Scientist: The target is a bacterial Gcp-like domain-containing protein, possibly just one domain of it. What is the site like?

Colleague: It spans several strands and their neighboring loops, with a little helix. It is rich in lysines, with some acidic and hydrophobic residues among them.

Scientist: The binder is an antibody Fv, and numbering runs sequentially along each chain instead of following an antibody scheme.

The target sequence: MKKEKITLQLKDNKKVIGSSLWNDENNLSEKLLPEIDKLIRKNKINKENIKLTVKTDIPAGYTTTRIAKSVANAWNYANK

The starting heavy and light chains: VH: QVQLKESGPGLVAPSQSLSITCTVSGFSLTDYSVNWIRQPPGKGLEWLGMISAGGYPGYNSALKSRLSITKDNSKSQVFLKMNSLQTDDTARYYCARRVLSEPPIDGFDYWGQGTLVTVSA VL: DIQMTQTTSSLSASLGDRVTISCRASHDIDDDLNWYQQKPDGTLKLLIYYTDNLQSGVPSRFSGSGSGTDYSLTISNLEQEDVATYFCQQYEDYPYTFGGGTKLEIK

Colleague: All the structures and outcomes here are computed, so any statement about binding is a prediction from a modeled interface, not a measurement.

Scientist: What happens with threonine in place of heavy Leu100, in CDR-H3?

Colleague: That design ranks worse than the start, which remains the current lead. Leucine lies against the target's Thr7, Lys55 and Thr56, whereas threonine only grazes Asp57. Heavy Arg98 gains a salt bridge to Asp57, but the shorter side chain probably leaves too much surface uncovered.

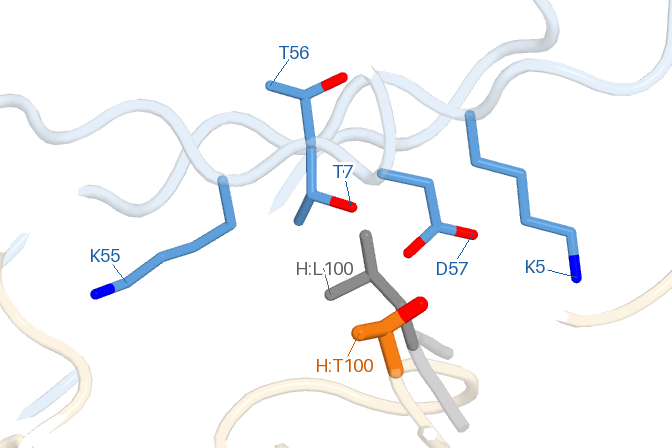
Threonine (orange) in place of heavy Leu100 (gray), with the target's Thr7, Lys55, Thr56 and Asp57 in blue. The close-ups each come from a single predicted structure, whose polar contacts are dashed; only those that persist from model to model count as bonds in the text.

Scientist: And next door, lysine in place of heavy Ser101?

Colleague: It is predicted to be harmless, but no gain, so it is not kept. Serine hardly reaches the target's Leu21, and lysine only brushes Leu21 and Thr7. The new charge finds no partner.

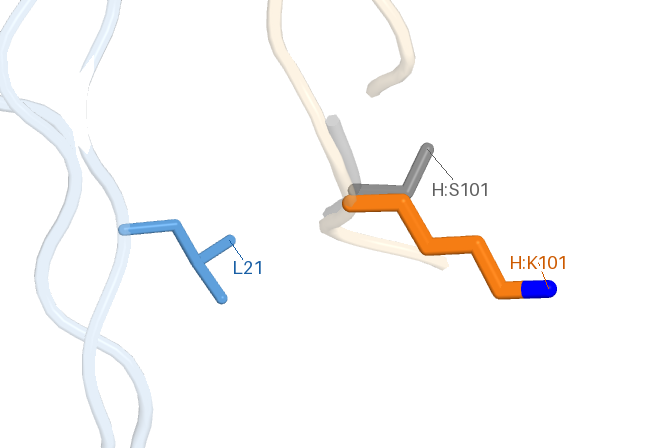
Lysine in place of heavy Ser101, beside the target's Leu21.

Scientist: In CDR-H2, what about arginine in place of heavy Tyr56?

Colleague: This design comes out ahead in the prediction and becomes the current lead. Tyrosine rests against the target's Lys2, Glu4, Pro59 and Tyr62. Arginine gives up Lys2, keeps Pro59 and Tyr62, adds Ile58, and forms salt bridges with Glu4 and Asp24. It seems to suit a mixed patch, with its long stem along the hydrophobic residues and its positive tip meeting the acids.

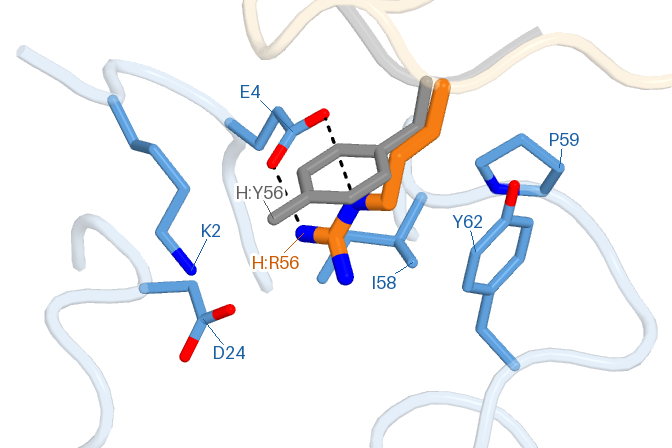
Arginine in place of heavy Tyr56, with the target's Glu4, Asp24, Ile58, Pro59 and Tyr62.

Scientist: How does lysine in place of heavy Pro57 compare?

Colleague: It ranks level with the current lead and is left out. Proline skims the target's Pro59 and Tyr62, while lysine makes a backbone hydrogen bond to Tyr62. That bond makes no use of the added charge and brings no evident benefit.

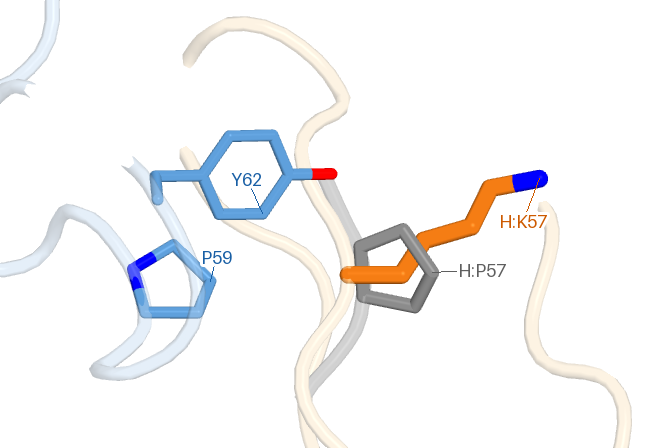
Lysine in place of heavy Pro57, near the target's Pro59 and Tyr62.

Scientist: What about glutamate in place of heavy Asp31, in CDR-H1?

Colleague: The prediction is essentially unchanged, and aspartate stays. Either acid forms a salt bridge with the target's Lys3. The longer glutamate also leans against that lysine, but the extra reach appears unnecessary.

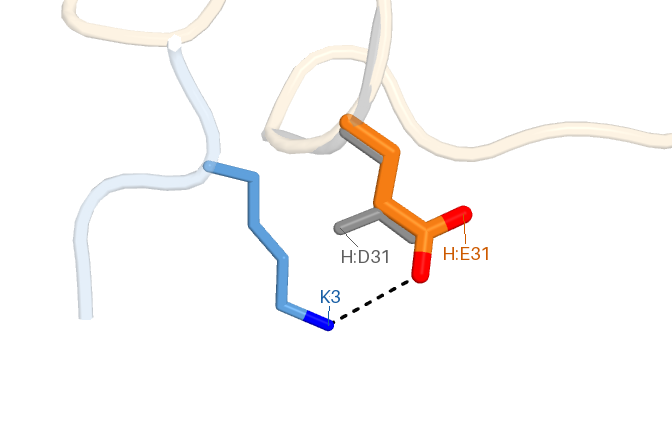
Glutamate in place of heavy Asp31, with the target's Lys3.

Scientist: Suppose we put serine in place of heavy Arg56.

Colleague: That is predicted to be harmful, so arginine stays. Serine still touches the target's Pro59 and Tyr62, but loses Ile58 and the salt bridges to Glu4 and Asp24. This suggests that arginine's reach and charge matter.

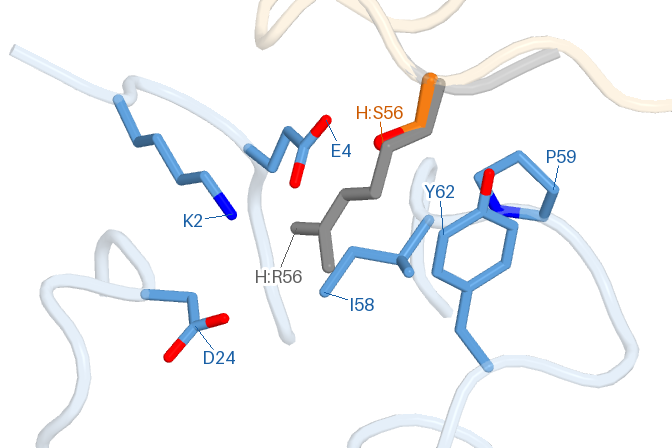
Serine in place of heavy Arg56, with the target's Glu4, Asp24, Ile58, Pro59 and Tyr62.

Scientist: On the light chain, how does phenylalanine in place of Tyr91 fare?

Colleague: It comes out about even and is not adopted. Both versions of this CDR-L3 residue lie against the target's Lys55 and hydrogen-bond to it through their backbone, so the hydroxyl looks dispensable. Light Tyr50 meanwhile trades contacts with the target's Lys11 and Lys14 for a hydrogen bond to Gln9.

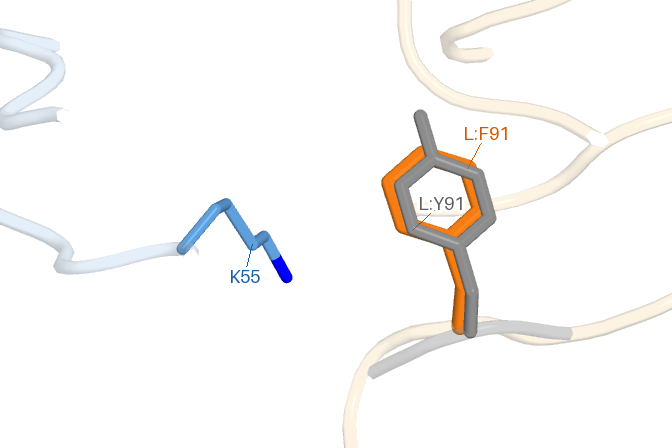
Phenylalanine in place of light Tyr91, beside the target's Lys55.

Scientist: What about tryptophan in place of heavy Arg56, together with arginine in place of heavy Pro57?

Colleague: The design ranks far worse, and neither replacement is kept. Tryptophan hydrogen-bonds to the target's Glu4 and covers Pro59 and Tyr62, but it cannot form salt bridges and misses Asp24 and Ile58. The neighboring arginine, like proline, only skims Pro59 and Tyr62, so moving the charge along does not restore the pairing. Heavy Asp31 also loses its bridge to Lys3, and light Tyr91 its bond to Lys55. The blame cannot be divided between the replacements.

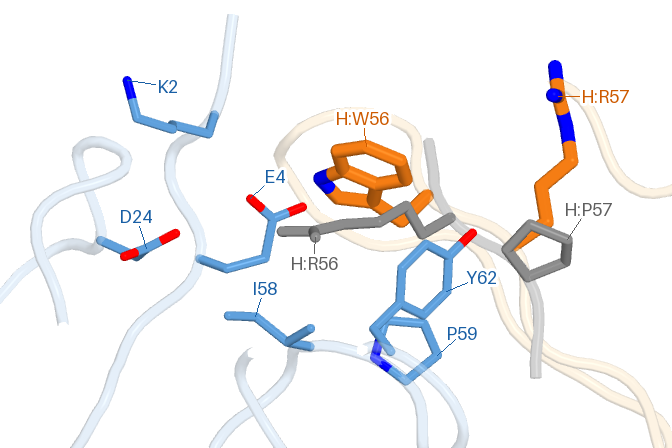
Tryptophan in place of heavy Arg56 and arginine in place of heavy Pro57, with the target's Glu4, Asp24, Pro59 and Tyr62.

Scientist: And leucine in place of light Tyr50, in CDR-L2?

Colleague: It is predicted to be harmless without helping, so tyrosine remains. Tyrosine sits against the target's Lys11 and Val16 and hydrogen-bonds to Lys11 and the backbone of Lys14. Leucine makes only glancing contact with Lys11 and Val16. A new salt bridge from light Asp52 to the target's Lys15 may compensate.

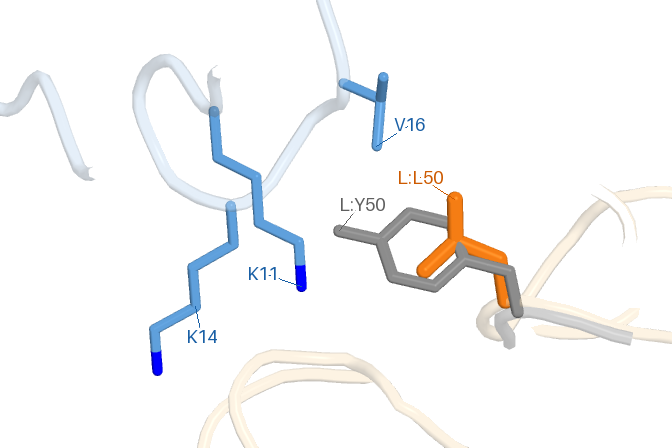
Leucine in place of light Tyr50, with the target's Lys11, Lys14 and Val16.

Scientist: How about isoleucine in place of heavy Arg56, with serine in place of light Tyr50?

Colleague: The pair comes out behind in the prediction and is dropped. Isoleucine touches the target's Glu4, Pro59 and Tyr62 but forms no salt bridges, and serine has no lasting contact with the target. Heavy Ser33 and Arg98 gain polar contacts with the target's Asp57, apparently not enough. Losing arginine fits the earlier pattern, though the light-chain replacement may contribute.

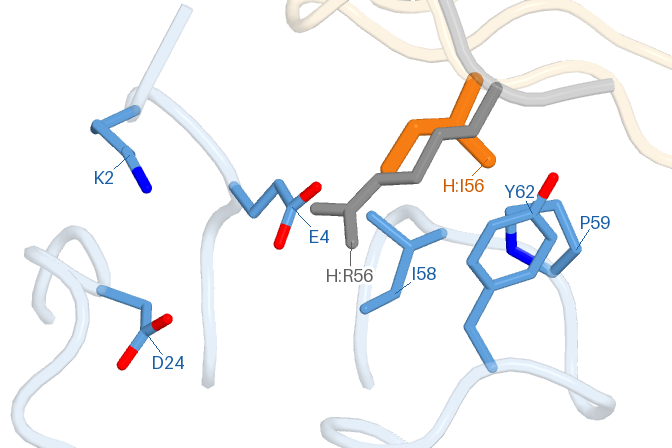
Isoleucine in place of heavy Arg56, with the target's Glu4, Asp24, Pro59 and Tyr62.

Scientist: What does proline in place of heavy Leu100 do?

Colleague: It ranks worse, and leucine stays. Proline keeps none of leucine's hold on the target's Thr7, Lys55 and Thr56, and light Tyr91 loses Lys55 too, although heavy Ser101 gains a backbone hydrogen bond to Thr7. Like threonine, proline probably lacks the reach, and its ring may also constrain the loop.

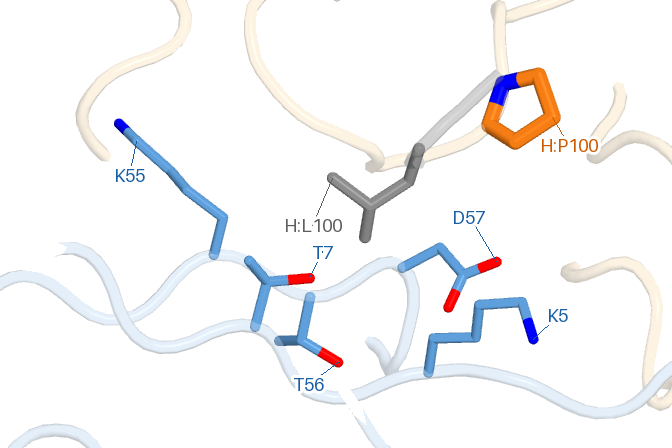
Proline in place of heavy Leu100, with the target's Thr7, Lys55 and Thr56.

Scientist: Consider lysine in place of heavy Arg56, plus proline in place of heavy Gly58.

Colleague: Together they are predicted to be very harmful, and the current lead stands. Lysine keeps the salt bridge to the target's Glu4 and the contact with Pro59 and Tyr62, but not Asp24 or Ile58. Proline sits closer against Pro59 than glycine does, while heavy Met50 loses that residue and light Tyr91 loses Lys55. Lysine's compact tip may not span the acids as arginine's does, or proline may distort the backbone. This design cannot separate those explanations.

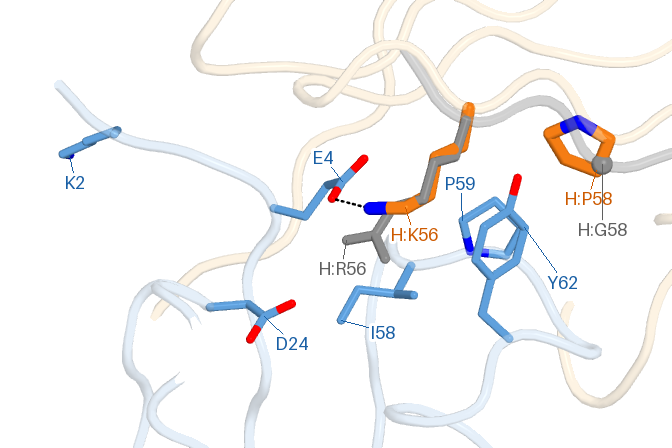
Lysine in place of heavy Arg56 and proline in place of heavy Gly58, with the target's Glu4, Asp24, Pro59 and Tyr62.

Scientist: And phenylalanine in place of heavy Gly54?

Colleague: It falls behind in the prediction, so glycine is retained. The backbone hydrogen bond to the target's Glu4 survives, and the ring adds contact with Lys2 and Glu4. The contacts don't explain the setback. Perhaps this part of CDR-H2 needs glycine's backbone freedom.

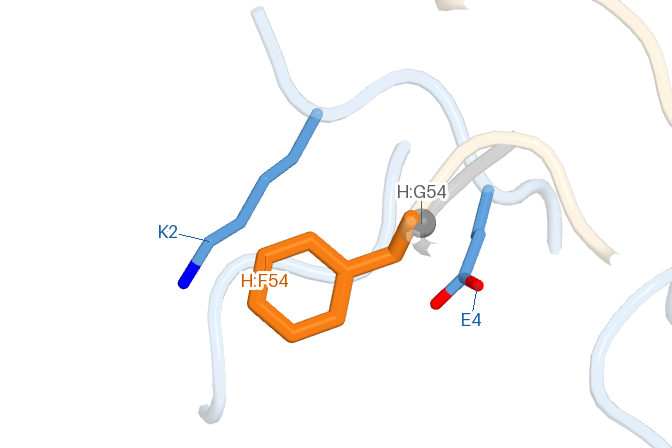
Phenylalanine in place of heavy Gly54, with the target's Lys2 and Glu4.

Scientist: What about tyrosine in place of heavy Leu100, with glutamate in place of light Tyr94?

Colleague: The combination is predicted to be helpful and becomes the current lead, with both replacements joining heavy Arg56. Heavy Tyr100 gives up the target's Thr7, keeps Lys55 and Thr56, and extends to Lys5 and Asp57, hydrogen-bonding to the Lys5 backbone and to Asp57. A large ring with a polar tip plausibly suits that surface. In CDR-L3, Glu94 keeps the old tyrosine's contact with the target's Ala60 and adds a hydrogen bond to its backbone. Heavy Ser33, Met50 and Ser52 also close around Asp57, while light Tyr91 loses its hold on Lys55. Neither replacement can take the credit alone.

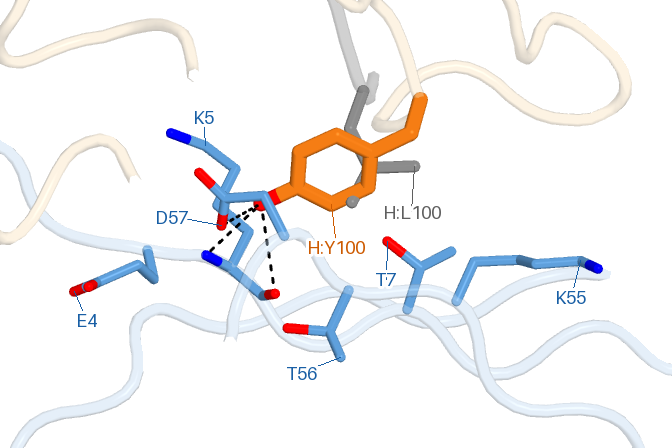
Tyrosine in place of heavy Leu100, with the target's Lys5, Thr7, Lys55, Thr56 and Asp57.

Scientist: How does threonine in place of heavy Pro57 fare, with tyrosine back in place of light Glu94?

Colleague: That design ranks worse and is set aside. Threonine, like proline, scarcely meets the target's Pro59 and Tyr62. Tyrosine still touches Ala60 but lacks the hydrogen bond to its backbone, while heavy Ser33 gains one to Asp57. This hints that Glu94 contributes, but the heavy-chain replacement leaves that uncertain.

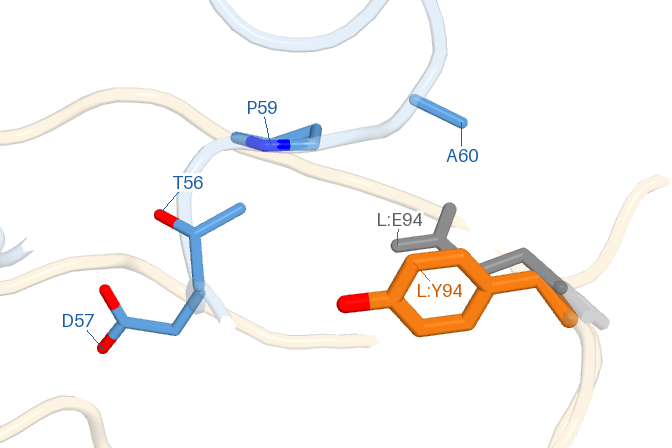
Tyrosine in place of light Glu94, with the target's Pro59 and Ala60.

Scientist: And lysine in place of heavy Ser52, with threonine in place of light Tyr91?

Colleague: It comes out far behind in the prediction and is discarded. In the current lead, Ser52 hydrogen-bonds to the target's Glu4 and nestles against Glu4 and Asp57, while Tyr91 only grazes Lys55. The variant cannot be placed reliably on the target, so its contacts are unknown. Lysine may be too large for that spot despite the nearby acids, but threonine could share the blame.

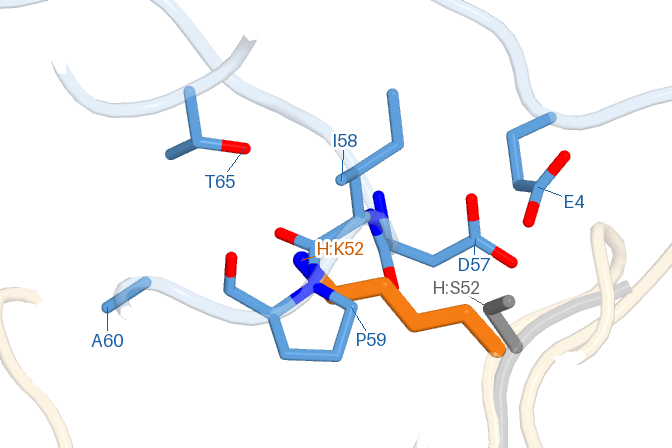
Lysine in place of heavy Ser52, with the variant laid onto the earlier design's pose near the target's Glu4 and Asp57.

Scientist: Which design is best overall?

Colleague: The one carrying heavy Arg56, heavy Tyr100 and light Glu94. It ranks far better than the start, and its predicted interface is moderately confident.

Its heavy and light chains: VH: QVQLKESGPGLVAPSQSLSITCTVSGFSLTDYSVNWIRQPPGKGLEWLGMISAGGRPGYNSALKSRLSITKDNSKSQVFLKMNSLQTDDTARYYCARRVYSEPPIDGFDYWGQGTLVTVSA VL: DIQMTQTTSSLSASLGDRVTISCRASHDIDDDLNWYQQKPDGTLKLLIYYTDNLQSGVPSRFSGSGSGTDYSLTISNLEQEDVATYFCQQYEDEPYTFGGGTKLEIK

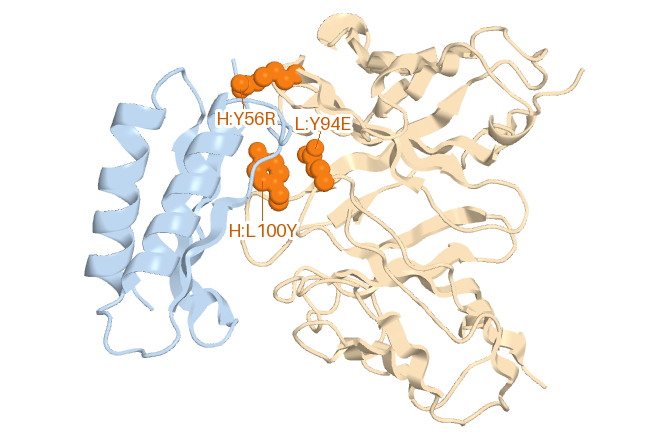
The whole final complex, with the target pale blue, the binder pale orange and the side chains that differ from the start as orange spheres.

Scientist: So what does this target want from a binder?

Colleague: The predictions most clearly favor arginine at heavy 56, pairing with the target's Glu4 and Asp24 while lying along Ile58, Pro59 and Tyr62. At heavy 100 they favor a large side chain reaching Lys55 and Thr56. The best design uses tyrosine there, together with glutamate at light 94 against the target's Ala60. Light Asp30, Asp31 and Asp32 pair with the target's lysines in the model, though no replacement tests them.

Heavy 31 tolerates either acid, heavy 57 and 101 tolerate lysine, light 50 leucine and light 91 phenylalanine, all without predicted gain. The predictions argue against giving up arginine at heavy 56, threonine or proline at heavy 100, and a bulky ring at heavy 54. More tentatively, they favor keeping heavy 52 small and heavy 58 as glycine.